User: How does this starting nanobody sit on its target, a SMODS-associated and fused to various effectors domain-containing protein from Pseudomonadaceae?

Nanobody: EVQLVESGGGLVQPGRSLTLSCAASGSTSSTNIMGWYRQAPGKQRELVAAIVGDVTYYADSVKGRFTISRDNAKNSIYLQMNSLRPEDTALYYCARPDWSDFGQLYWGQGTQVTVSS

Target: MKTEPVINLTKFKVTPELASFGVHDLSNWKEFQEIRSLLYYPDPPNREQIAQRVERLTAIALREAKKTGSTQVLVSCPPWMLSPLCKELLYLNMQPVVTFTKSNNDKGVTVISLVNAA

This is the structural model for those sequences.
């Protein structure tokens, strides 16, 4: 079985659980900090805001892919970003993935697998 | 409606150079041209080079020979192709996402590059 590296393009640091699926944090700490603001919408978004942020997230992912050789990208974003972000990543030969989780009652959630987001 | 116009293709001998240009025109004031793709007869379209923000990408088959660049003032991207080989023969397209169509990639008409003795 192959363990392909997966770029963490989410606002959360990689846990040991996610690391077991091959997920790794960005090598550039400033770009990691930027992701929080790129994913945060306190007000209804407009098209230009979504487009600019999708472009920037894609650039961050592409830069990390050049460094690591990774072709998979873990995404977690508001619904209005998901389709355009996944399309741009796919056009650049990067596969967006998301977590599949199961609830453990009051003990939280467990990541079961990564699945293709598009 | 935004239109993408490729130019600069032609017939050249192996080892020579060409520069391709892609300009966006039309009603939109902001156009994010993603990069260059090519399709040889009977083959699938492949990503050749991309520029997203300040990040560039090159397919392994063209690294060191091709250079992508962007001129934001002209809303254009360029592909400098050096040391051309017969296997570089293809129809070259530039492409961009269309945000009115959920980020679907739209193509220009393409410009033919033929590398032959």
């Amino acid at each position: 079985m192959k363990t392909e590296p997966v770029i963490n393009l989410t606002k959360f640091k990689v846990t040991p659980e996610l690391a077991s699926f091959g997920v790794h944090d960005l090598s550039n700490w400033k770009e990691f900090q930027e992701i929080r603001s790129l994913l945060y919408y306190p007000d209804p978004p407009n098209r230009e805001q979504i487009a600019q942020r999708v472009e920037r997230l894609t650039a961050i992912a592409l830069r990390e892919a050049k460094k690591t050789g990774s072709t998979q990208v873990l995404v977690s974003c508001p619904p209005w970003m998901l389709s355009p972000l996944c399309k741009e990543l796919l056009y650049l030969n990067m596969q967006p993935v998301v977590t599949f989780t199961k609830s453990n009652n009051d003990k939280g959630v467990t990541v079961i697998s990564l699945v293709n987001a598009a | 409606e935004v239109q993408l116009v490729e130019s600069g293709g032609g017939l050249v001998q192996p080892g020579r150079s060409l520069t391709l240009s892609c300009a966006a025109s039309g009603s939109t004031s902001s156009t994010n041209i993603m990069g260059w793709y090519r399709q040889a007869p009977g083959k699938q379209r492949e990503l050749v080079a991309a520029i997203v923000g300040d990040v560039t990408y090159y397919a392994d088959s063209v690294k060191g020979r091709f250079t992508i660049s962007r001129d934001n003032a002209k809303n254009s991207i360029y592909l400098q192709m050096n040391s051309l080989r017969p296997e570089d023969t293809a129809l070259y397209y530039c492409a961009r996402p269309d945000w009115s169509d959920f980020g679907q990639l739209y193509w220009g008409q393409g410009t033919q590059v033929t590398v032959s003795s």

Reply: It lies across a mostly helical surface. With each chain numbered sequentially, its CDR2 loop rests Val52 and Val55 against target Ala59 and Leu62, while its Asp54 forms a salt bridge with target Arg63. In CDR3, Trp99 covers target Ala51, Val54, Pro84 and Glu88. Binder Tyr37, Gly103 and Leu105 hydrogen-bond to target Tyr91. All structures and binding effects here are computed, and none has been tested experimentally.

User: Consider Val55Ile, Tyr57Leu and Phe102Met in the binder. Do they raise, lower or preserve binding?

Reply: They are predicted to lower it. Ile55 keeps valine's contacts, and Leu57 reaches target Leu92 as well as Leu62. Met102, however, loses a backbone hydrogen bond to target Lys87, and binder Pro97 leaves target Glu88. These losses may outweigh a new bond from binder Ser100 to target Arg47. The starting design remains the parent, the best so far, on which each trial builds.

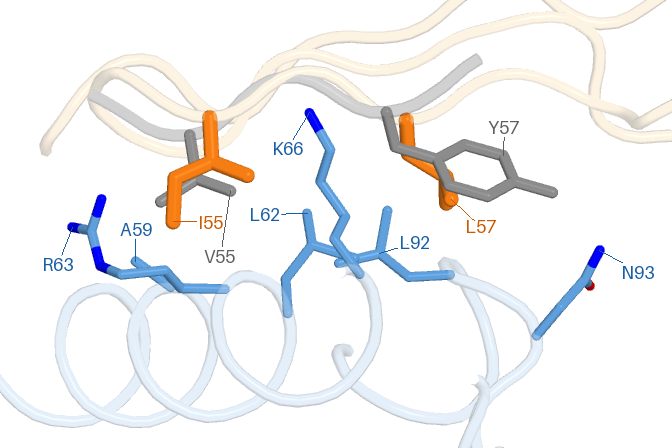
Val55Ile and Tyr57Leu near target Ala59, Leu62 and Leu92, with old side chains gray, new ones orange and target residues blue. Throughout, dashed lines are the polar contacts of just the one model drawn; the text goes by what most predictions agree on, which may be fewer bonds.

User: Summarise the binding consequence of Met34Tyr with Val55Tyr.

Reply: Reduced binding is predicted, so the parent stays. In CDR1, Met34 touches target Leu92, whereas Tyr34 finds no stable partner. Tyr55 loses target Leu62, and the neighbouring salt bridge to target Arg63 disappears, suggesting that the ring fits poorly here.

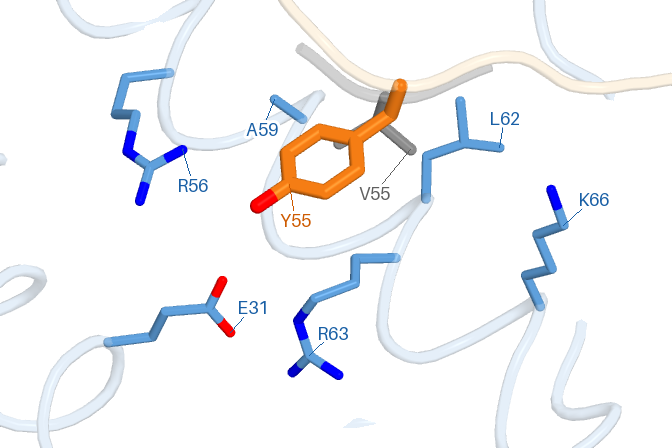
Val55Tyr beside target Ala59, Leu62 and Arg63.

User: Is Trp99Lys with Phe102Leu deleterious to binding?

Reply: No, it is predicted to be advantageous, and becomes the parent. Lys99 trades tryptophan's broad contact for a salt bridge with target Glu48. Leu102 gives up the backbone bond to target Lys87 and settles against Arg47, Ile50 and Pro84. Charge pairing and nonpolar contact may both contribute.

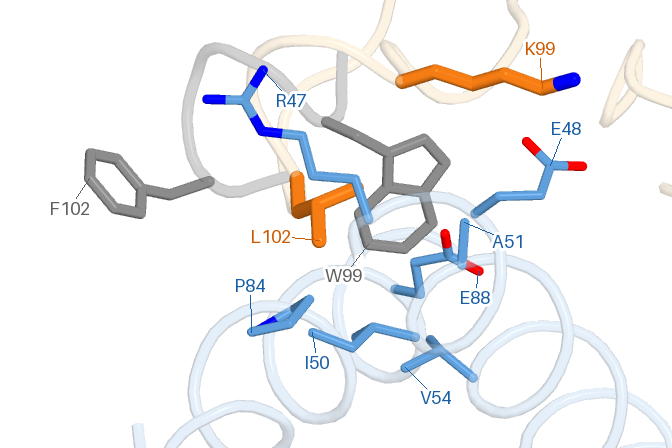
Trp99Lys and Phe102Leu among target Arg47, Glu48, Ile50 and Pro84.

User: Would Val55Leu with Ser100Trp make the binder better?

Reply: Probably not; predicted binding is far worse, and the parent stands. Val55 normally nestles against target Ala59, Leu62 and Arg63, while Ser100 just grazes target Arg47. Both replacements add bulk, but the variant cannot be placed reliably, so crowding is only a guess.

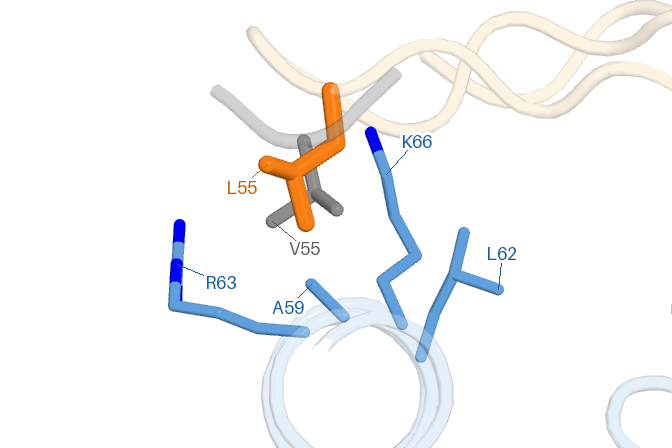
Val55Leu beside target Ala59, Leu62 and Arg63.

User: Consider Lys99Tyr with Leu102Asn. Does binding rise, fall or hold?

Reply: It is expected to hold about level, so the parent is kept. Tyr99 exchanges the salt bridge for the target patch that tryptophan once covered. Asn102 swaps leucine's nonpolar contacts for hydrogen bonds to target Ser83 and Lys87. CDR3 apparently has another, comparable way to grip this surface.

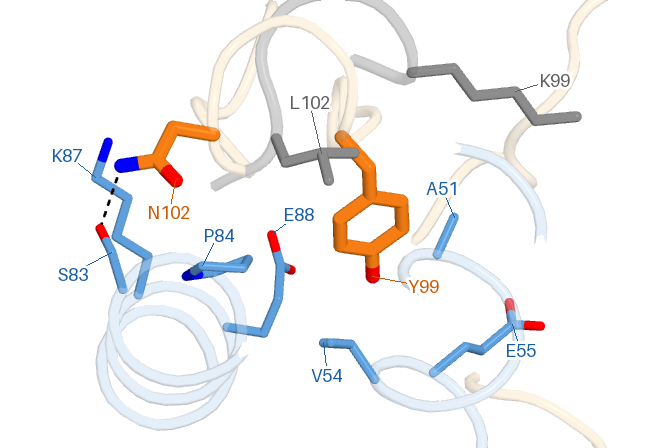
Lys99Tyr and Leu102Asn among target Ala51, Ser83, Pro84 and Lys87.

User: Summarise what Gly103Glu with Leu105Ile does to binding.

Reply: Predicted binding is greatly reduced, and neither is retained. In the parent, Gly103 skims target Pro84, Lys87 and Tyr91, and Leu105 leans on that tyrosine. No dependable arrangement emerges for the variant. Glutamate may lack room, or isoleucine's branching may disturb the loop.

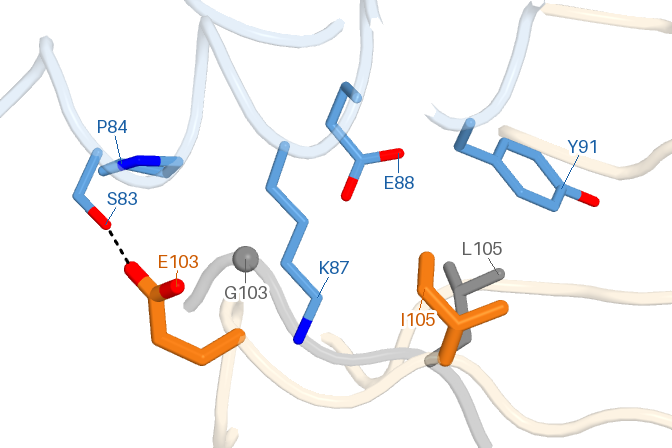
Gly103Glu and Leu105Ile near target Lys87, Glu88 and Tyr91.

User: Are Ile33Leu, Met34Val and Pro97Thr together deleterious?

Reply: No, they are modelled as advantageous, and all pass into the parent. Unlike Ile33, Leu33 sits steadily against target Glu88, Tyr91 and Leu92, while Val34 gives up methionine's contacts there. In CDR3, Thr97 meets target Glu88 and Tyr91, where proline only brushed Glu88. Fuller coverage around target Tyr91 plausibly explains the combined gain.

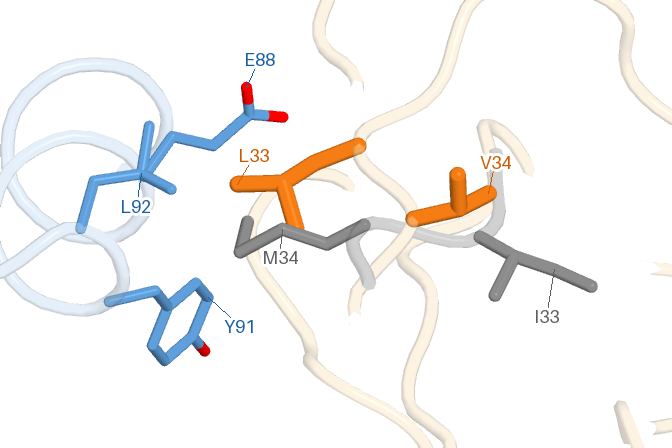
Ile33Leu and Met34Val by target Glu88, Tyr91 and Leu92, with the old binder superimposed on the new pose.

User: Would Asn32Asp, Tyr57Val and Leu105Val improve the binder?

Reply: Probably not; it looks far worse in the model, leaving the parent unchanged. Asp32, like asparagine, lies at the fringe of target Glu55, where its negative charge could be repelled. Val57 and Val105 still touch target Leu62 and Tyr91, respectively, but binder positions 103 and 105 both lose their backbone bonds to that tyrosine.

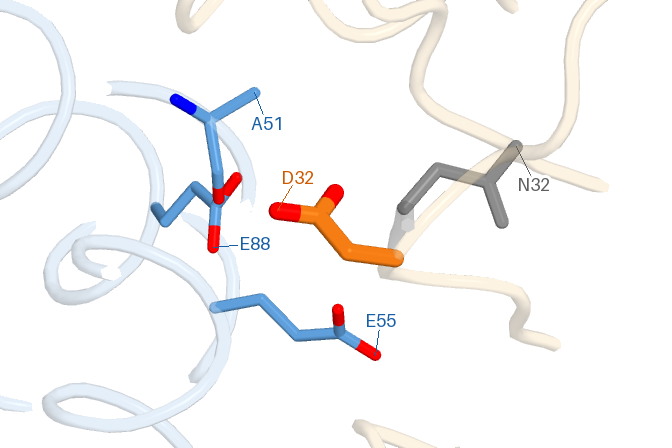
Asn32Asp near target Ala51, Glu55 and Glu88.

User: Consider Leu102Lys with Gly103Ala. Does the pair raise, lower or preserve binding?

Reply: It lowers predicted binding and is set aside. Lys102 leaves target Ile50 and Pro84 and forms a salt bridge with Glu55. Ala103 keeps the bond to target Tyr91 and adds contact with Pro84 and Lys87. Meanwhile, binder Lys99 loses its bridge to target Glu48, and Ser100 its bond to target Arg47, so the new contacts may displace more useful ones.

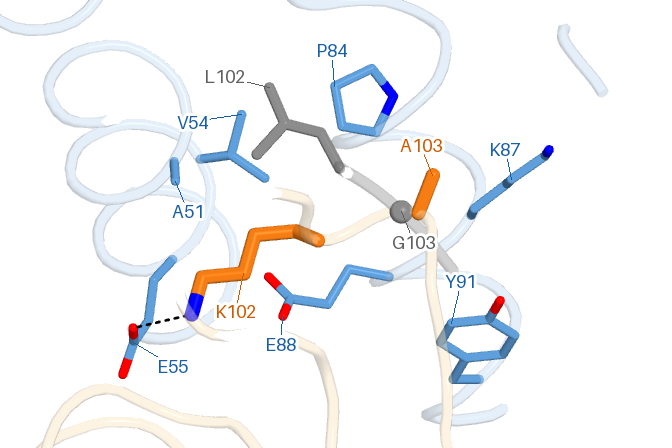
Leu102Lys and Gly103Ala among target Glu55, Pro84, Lys87 and Tyr91.

User: Summarise the effect of Val52Asp with Lys99Ala.

Reply: Sharply reduced binding is expected, so the parent stays. The variant has no trustworthy modelled position. Aspartate would put a charge where Val52 meets target Glu55, Thr58, Ala59 and Leu92, and alanine cannot keep lysine's salt bridge with target Glu48. Either could be costly.

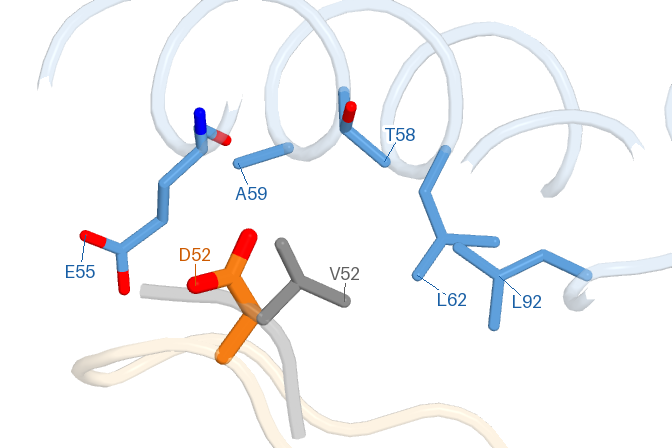
Val52Asp by target Glu55, Thr58, Ala59 and Leu92, with the variant overlaid on the parent's pose.

User: Is Tyr57Phe with Ser100Pro deleterious?

Reply: No, it is predicted to be roughly neutral, and the parent is kept. Phe57 still rests on target Leu62, suggesting that tyrosine's hydroxyl adds little. Pro100 preserves the bond to target Arg47, which involves backbone and evidently does not need serine.

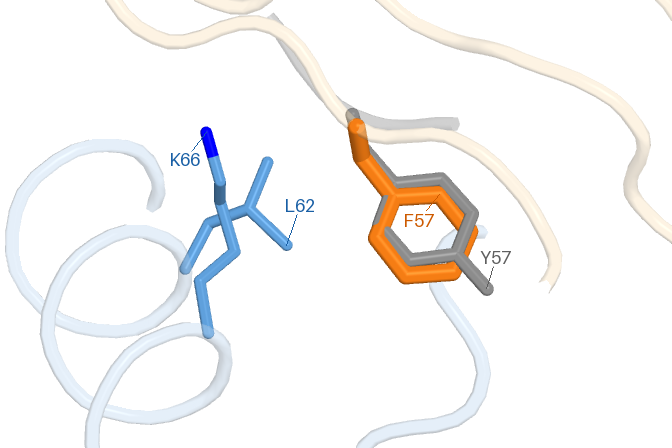
Tyr57Phe beside target Leu62 and Lys66.

User: Would Val52Ile with Leu102Met make a better binder?

Reply: Probably not; computed binding is worse, so neither carries forward. Ile52 has the same partners as valine. Met102 exchanges target Pro84 for Arg47, and binder Thr97 loses target Glu88. Shape may matter even among nonpolar residues, though these modest shifts give no clear explanation.

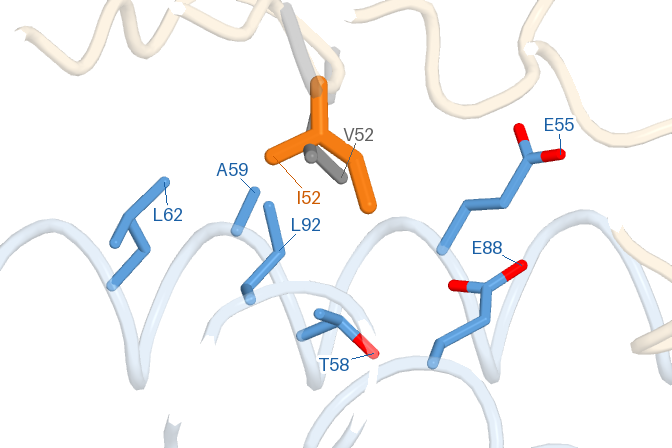
Val52Ile among target Glu55, Thr58, Ala59 and Leu92.

User: Consider Lys99Asn with Leu105Trp. Does binding rise, fall or hold?

Reply: It is predicted to fall steeply, and the parent stands. Asparagine lacks the charge that pairs Lys99 with target Glu48, and tryptophan may be too large for Leu105's place against target Tyr91. Without a reliable structure of this complex, both explanations remain tentative.

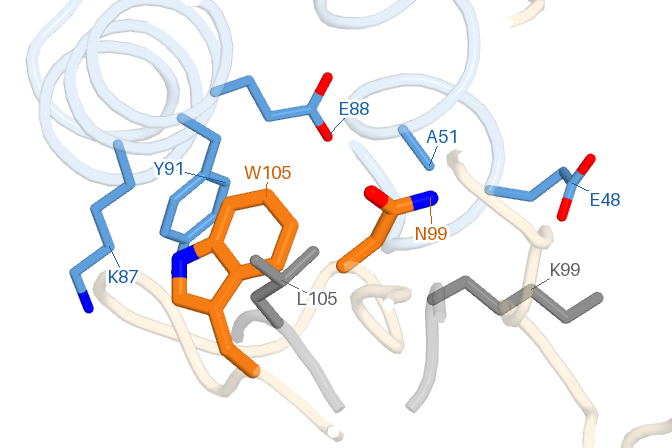
Lys99Asn and Leu105Trp near target Glu48 and Tyr91, with the variant overlaid on the parent's pose.

User: Summarise the binding consequence of Ala50Phe with Leu102Met.

Reply: Much weaker binding is predicted, so the parent remains. Ala50 in CDR2 lies just within reach of target Leu92, and a ring may not fit there. Methionine could also disturb Leu102's seat on target Ile50, Ala51 and Pro84. The variant's placement is too uncertain to tell.

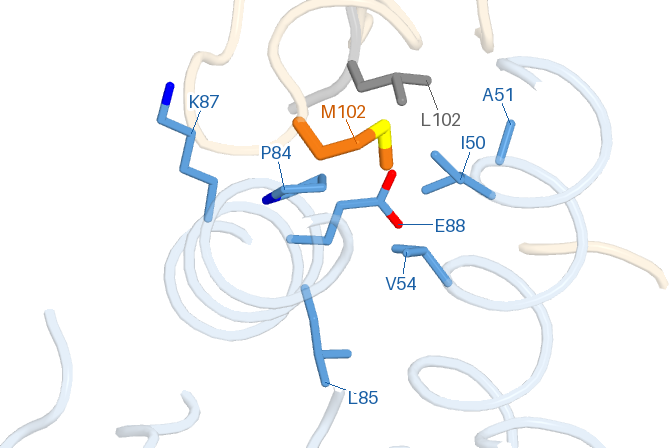
Leu102Met by target Ile50, Ala51 and Pro84, with the variant overlaid on the parent's pose.

User: Are Asn32Phe, Tyr57Asp and Leu105Val deleterious?

Reply: Yes, severely so in the prediction, and none is kept. No convincing bound arrangement appears. Judging from the parent, they put a bulky ring near target Glu55, a negative charge beside nonpolar Leu62 and a shorter side chain against Tyr91. Their effects cannot be separated.

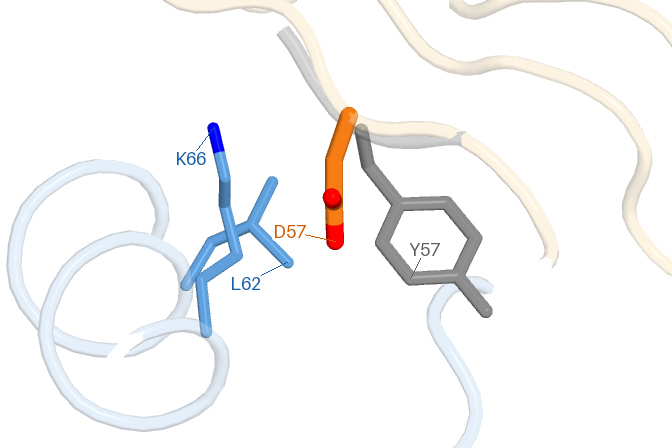
Tyr57Asp near target Leu62 and Lys66, with the variant overlaid on the parent's pose.

User: Would Val55Tyr with Gln104Met improve the binder?

Reply: Probably not; modelled binding is far worse, and the parent stays. Met104, like glutamine, hardly engages target Tyr91. Tyr55 loses target Ala59, while binder Asp54 and Thr56 lose their bonds to target Arg63 and Lys66. A new salt bridge from binder Asp60 to target Lys66 seems insufficient to offset the disturbed CDR2.

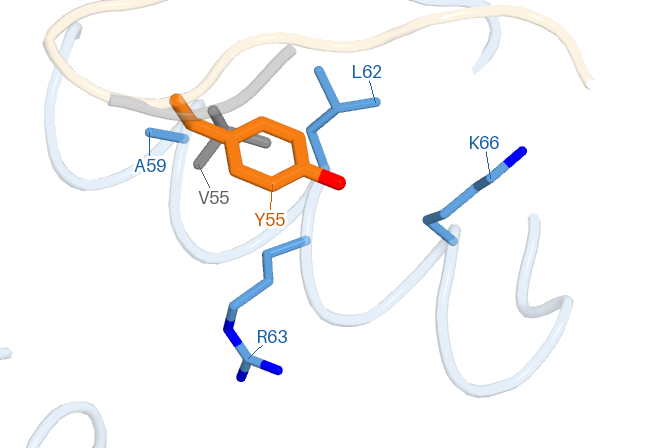
Val55Tyr among target Ala59, Leu62, Arg63 and Lys66.

User: Consider Gly103Leu with Leu105Lys. Do they raise, lower or preserve binding?

Reply: They are expected to lower it greatly, and are dropped. Leu103 touches target Lys87, and Lys105 pairs with target Glu88 while staying against Tyr91. Yet both lose their backbone hydrogen bonds to that tyrosine, which may matter more than the added salt bridge.

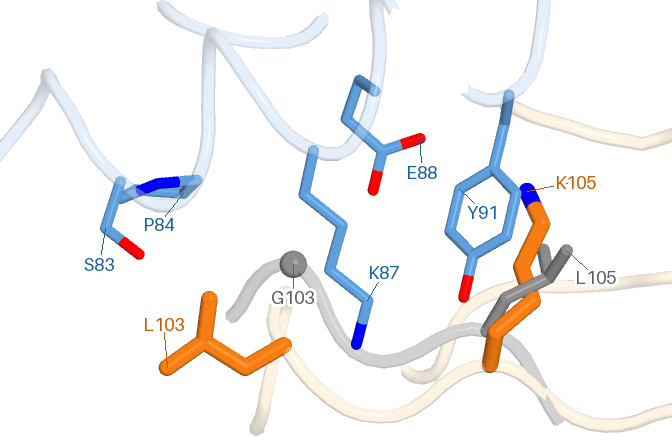
Gly103Leu and Leu105Lys by target Lys87, Glu88 and Tyr91.

User: Summarise the effect of Asn32Gly with Tyr57Lys.

Reply: Enhanced binding is predicted, making this the parent. Gly32 forms a backbone hydrogen bond with target Glu55, which asparagine only grazed, and binder Thr31 gains contact with target Ala51. Lys57 stays against target Leu62 and adds a hydrogen bond to the backbone of Leu92, as suits a long carbon chain with a polar tip. Together these appear to outweigh the lost links from binder Gly53 and Asp54 to target Glu55 and Arg56.

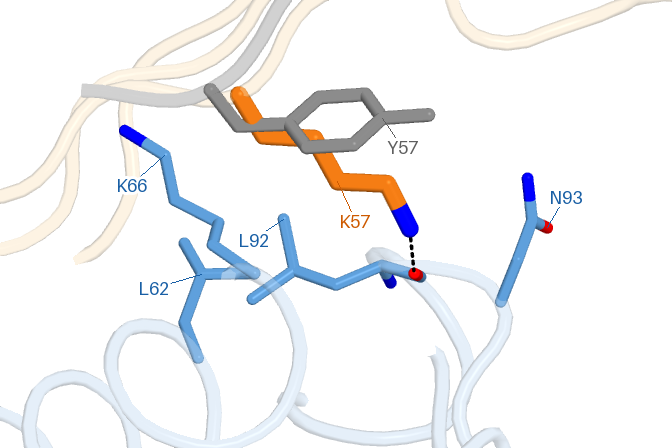
Tyr57Lys near target Leu62, Leu92 and Asn93.

User: Which design is best overall?

Reply: The one carrying Asn32Gly, Ile33Leu, Met34Val, Tyr57Lys, Pro97Thr, Trp99Lys and Phe102Leu. It is predicted to bind far better than the start, with a confidently modelled interface.

Its sequence: EVQLVESGGGLVQPGRSLTLSCAASGSTSSTGLVGWYRQAPGKQRELVAAIVGDVTKYADSVKGRFTISRDNAKNSIYLQMNSLRPEDTALYYCARTDKSDLGQLYWGQGTQVTVSS

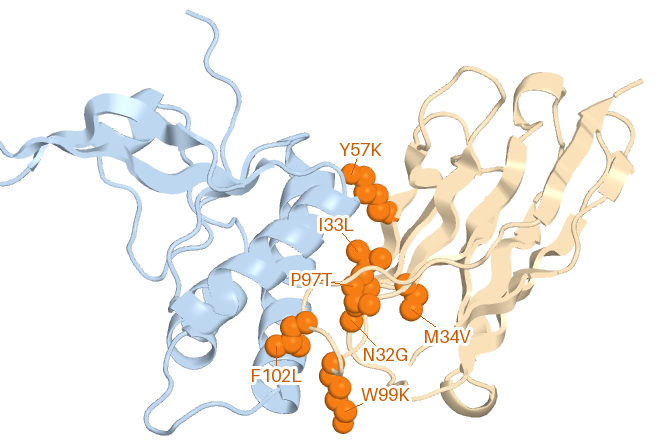
The whole final complex, with the target pale blue, the binder pale orange and side chains that differ from the start as orange spheres.

User: What does this target want from a binder?

Reply: The predictions favor close coverage of target Tyr91 and Leu92: contact from binder Leu33, Leu47 and Thr97, and hydrogen bonds from Tyr37, Gly103 and Leu105. In CDR2 they favor compact valines at 52 and 55, Asp54 opposite target Arg63, and a long hydrogen-bond donor such as lysine at 57. Glycine at binder position 32 suits the approach to target Glu55. CDR3 does well with positive Lys99 facing target Glu48 and nonpolar Leu102 on target Ile50 and Pro84, although a tyrosine and asparagine pair fares similarly in one trial.

They disfavor extra bulk at binder positions 50, 52, 55 and 103, aspartate at 32, 52 or 57, and replacing Leu105. New salt bridges do not appear to pay when established bonds are lost. Because every trial combines replacements, these preferences are inferences, firmest where the pattern recurs, at binder positions 55, 103 and 105.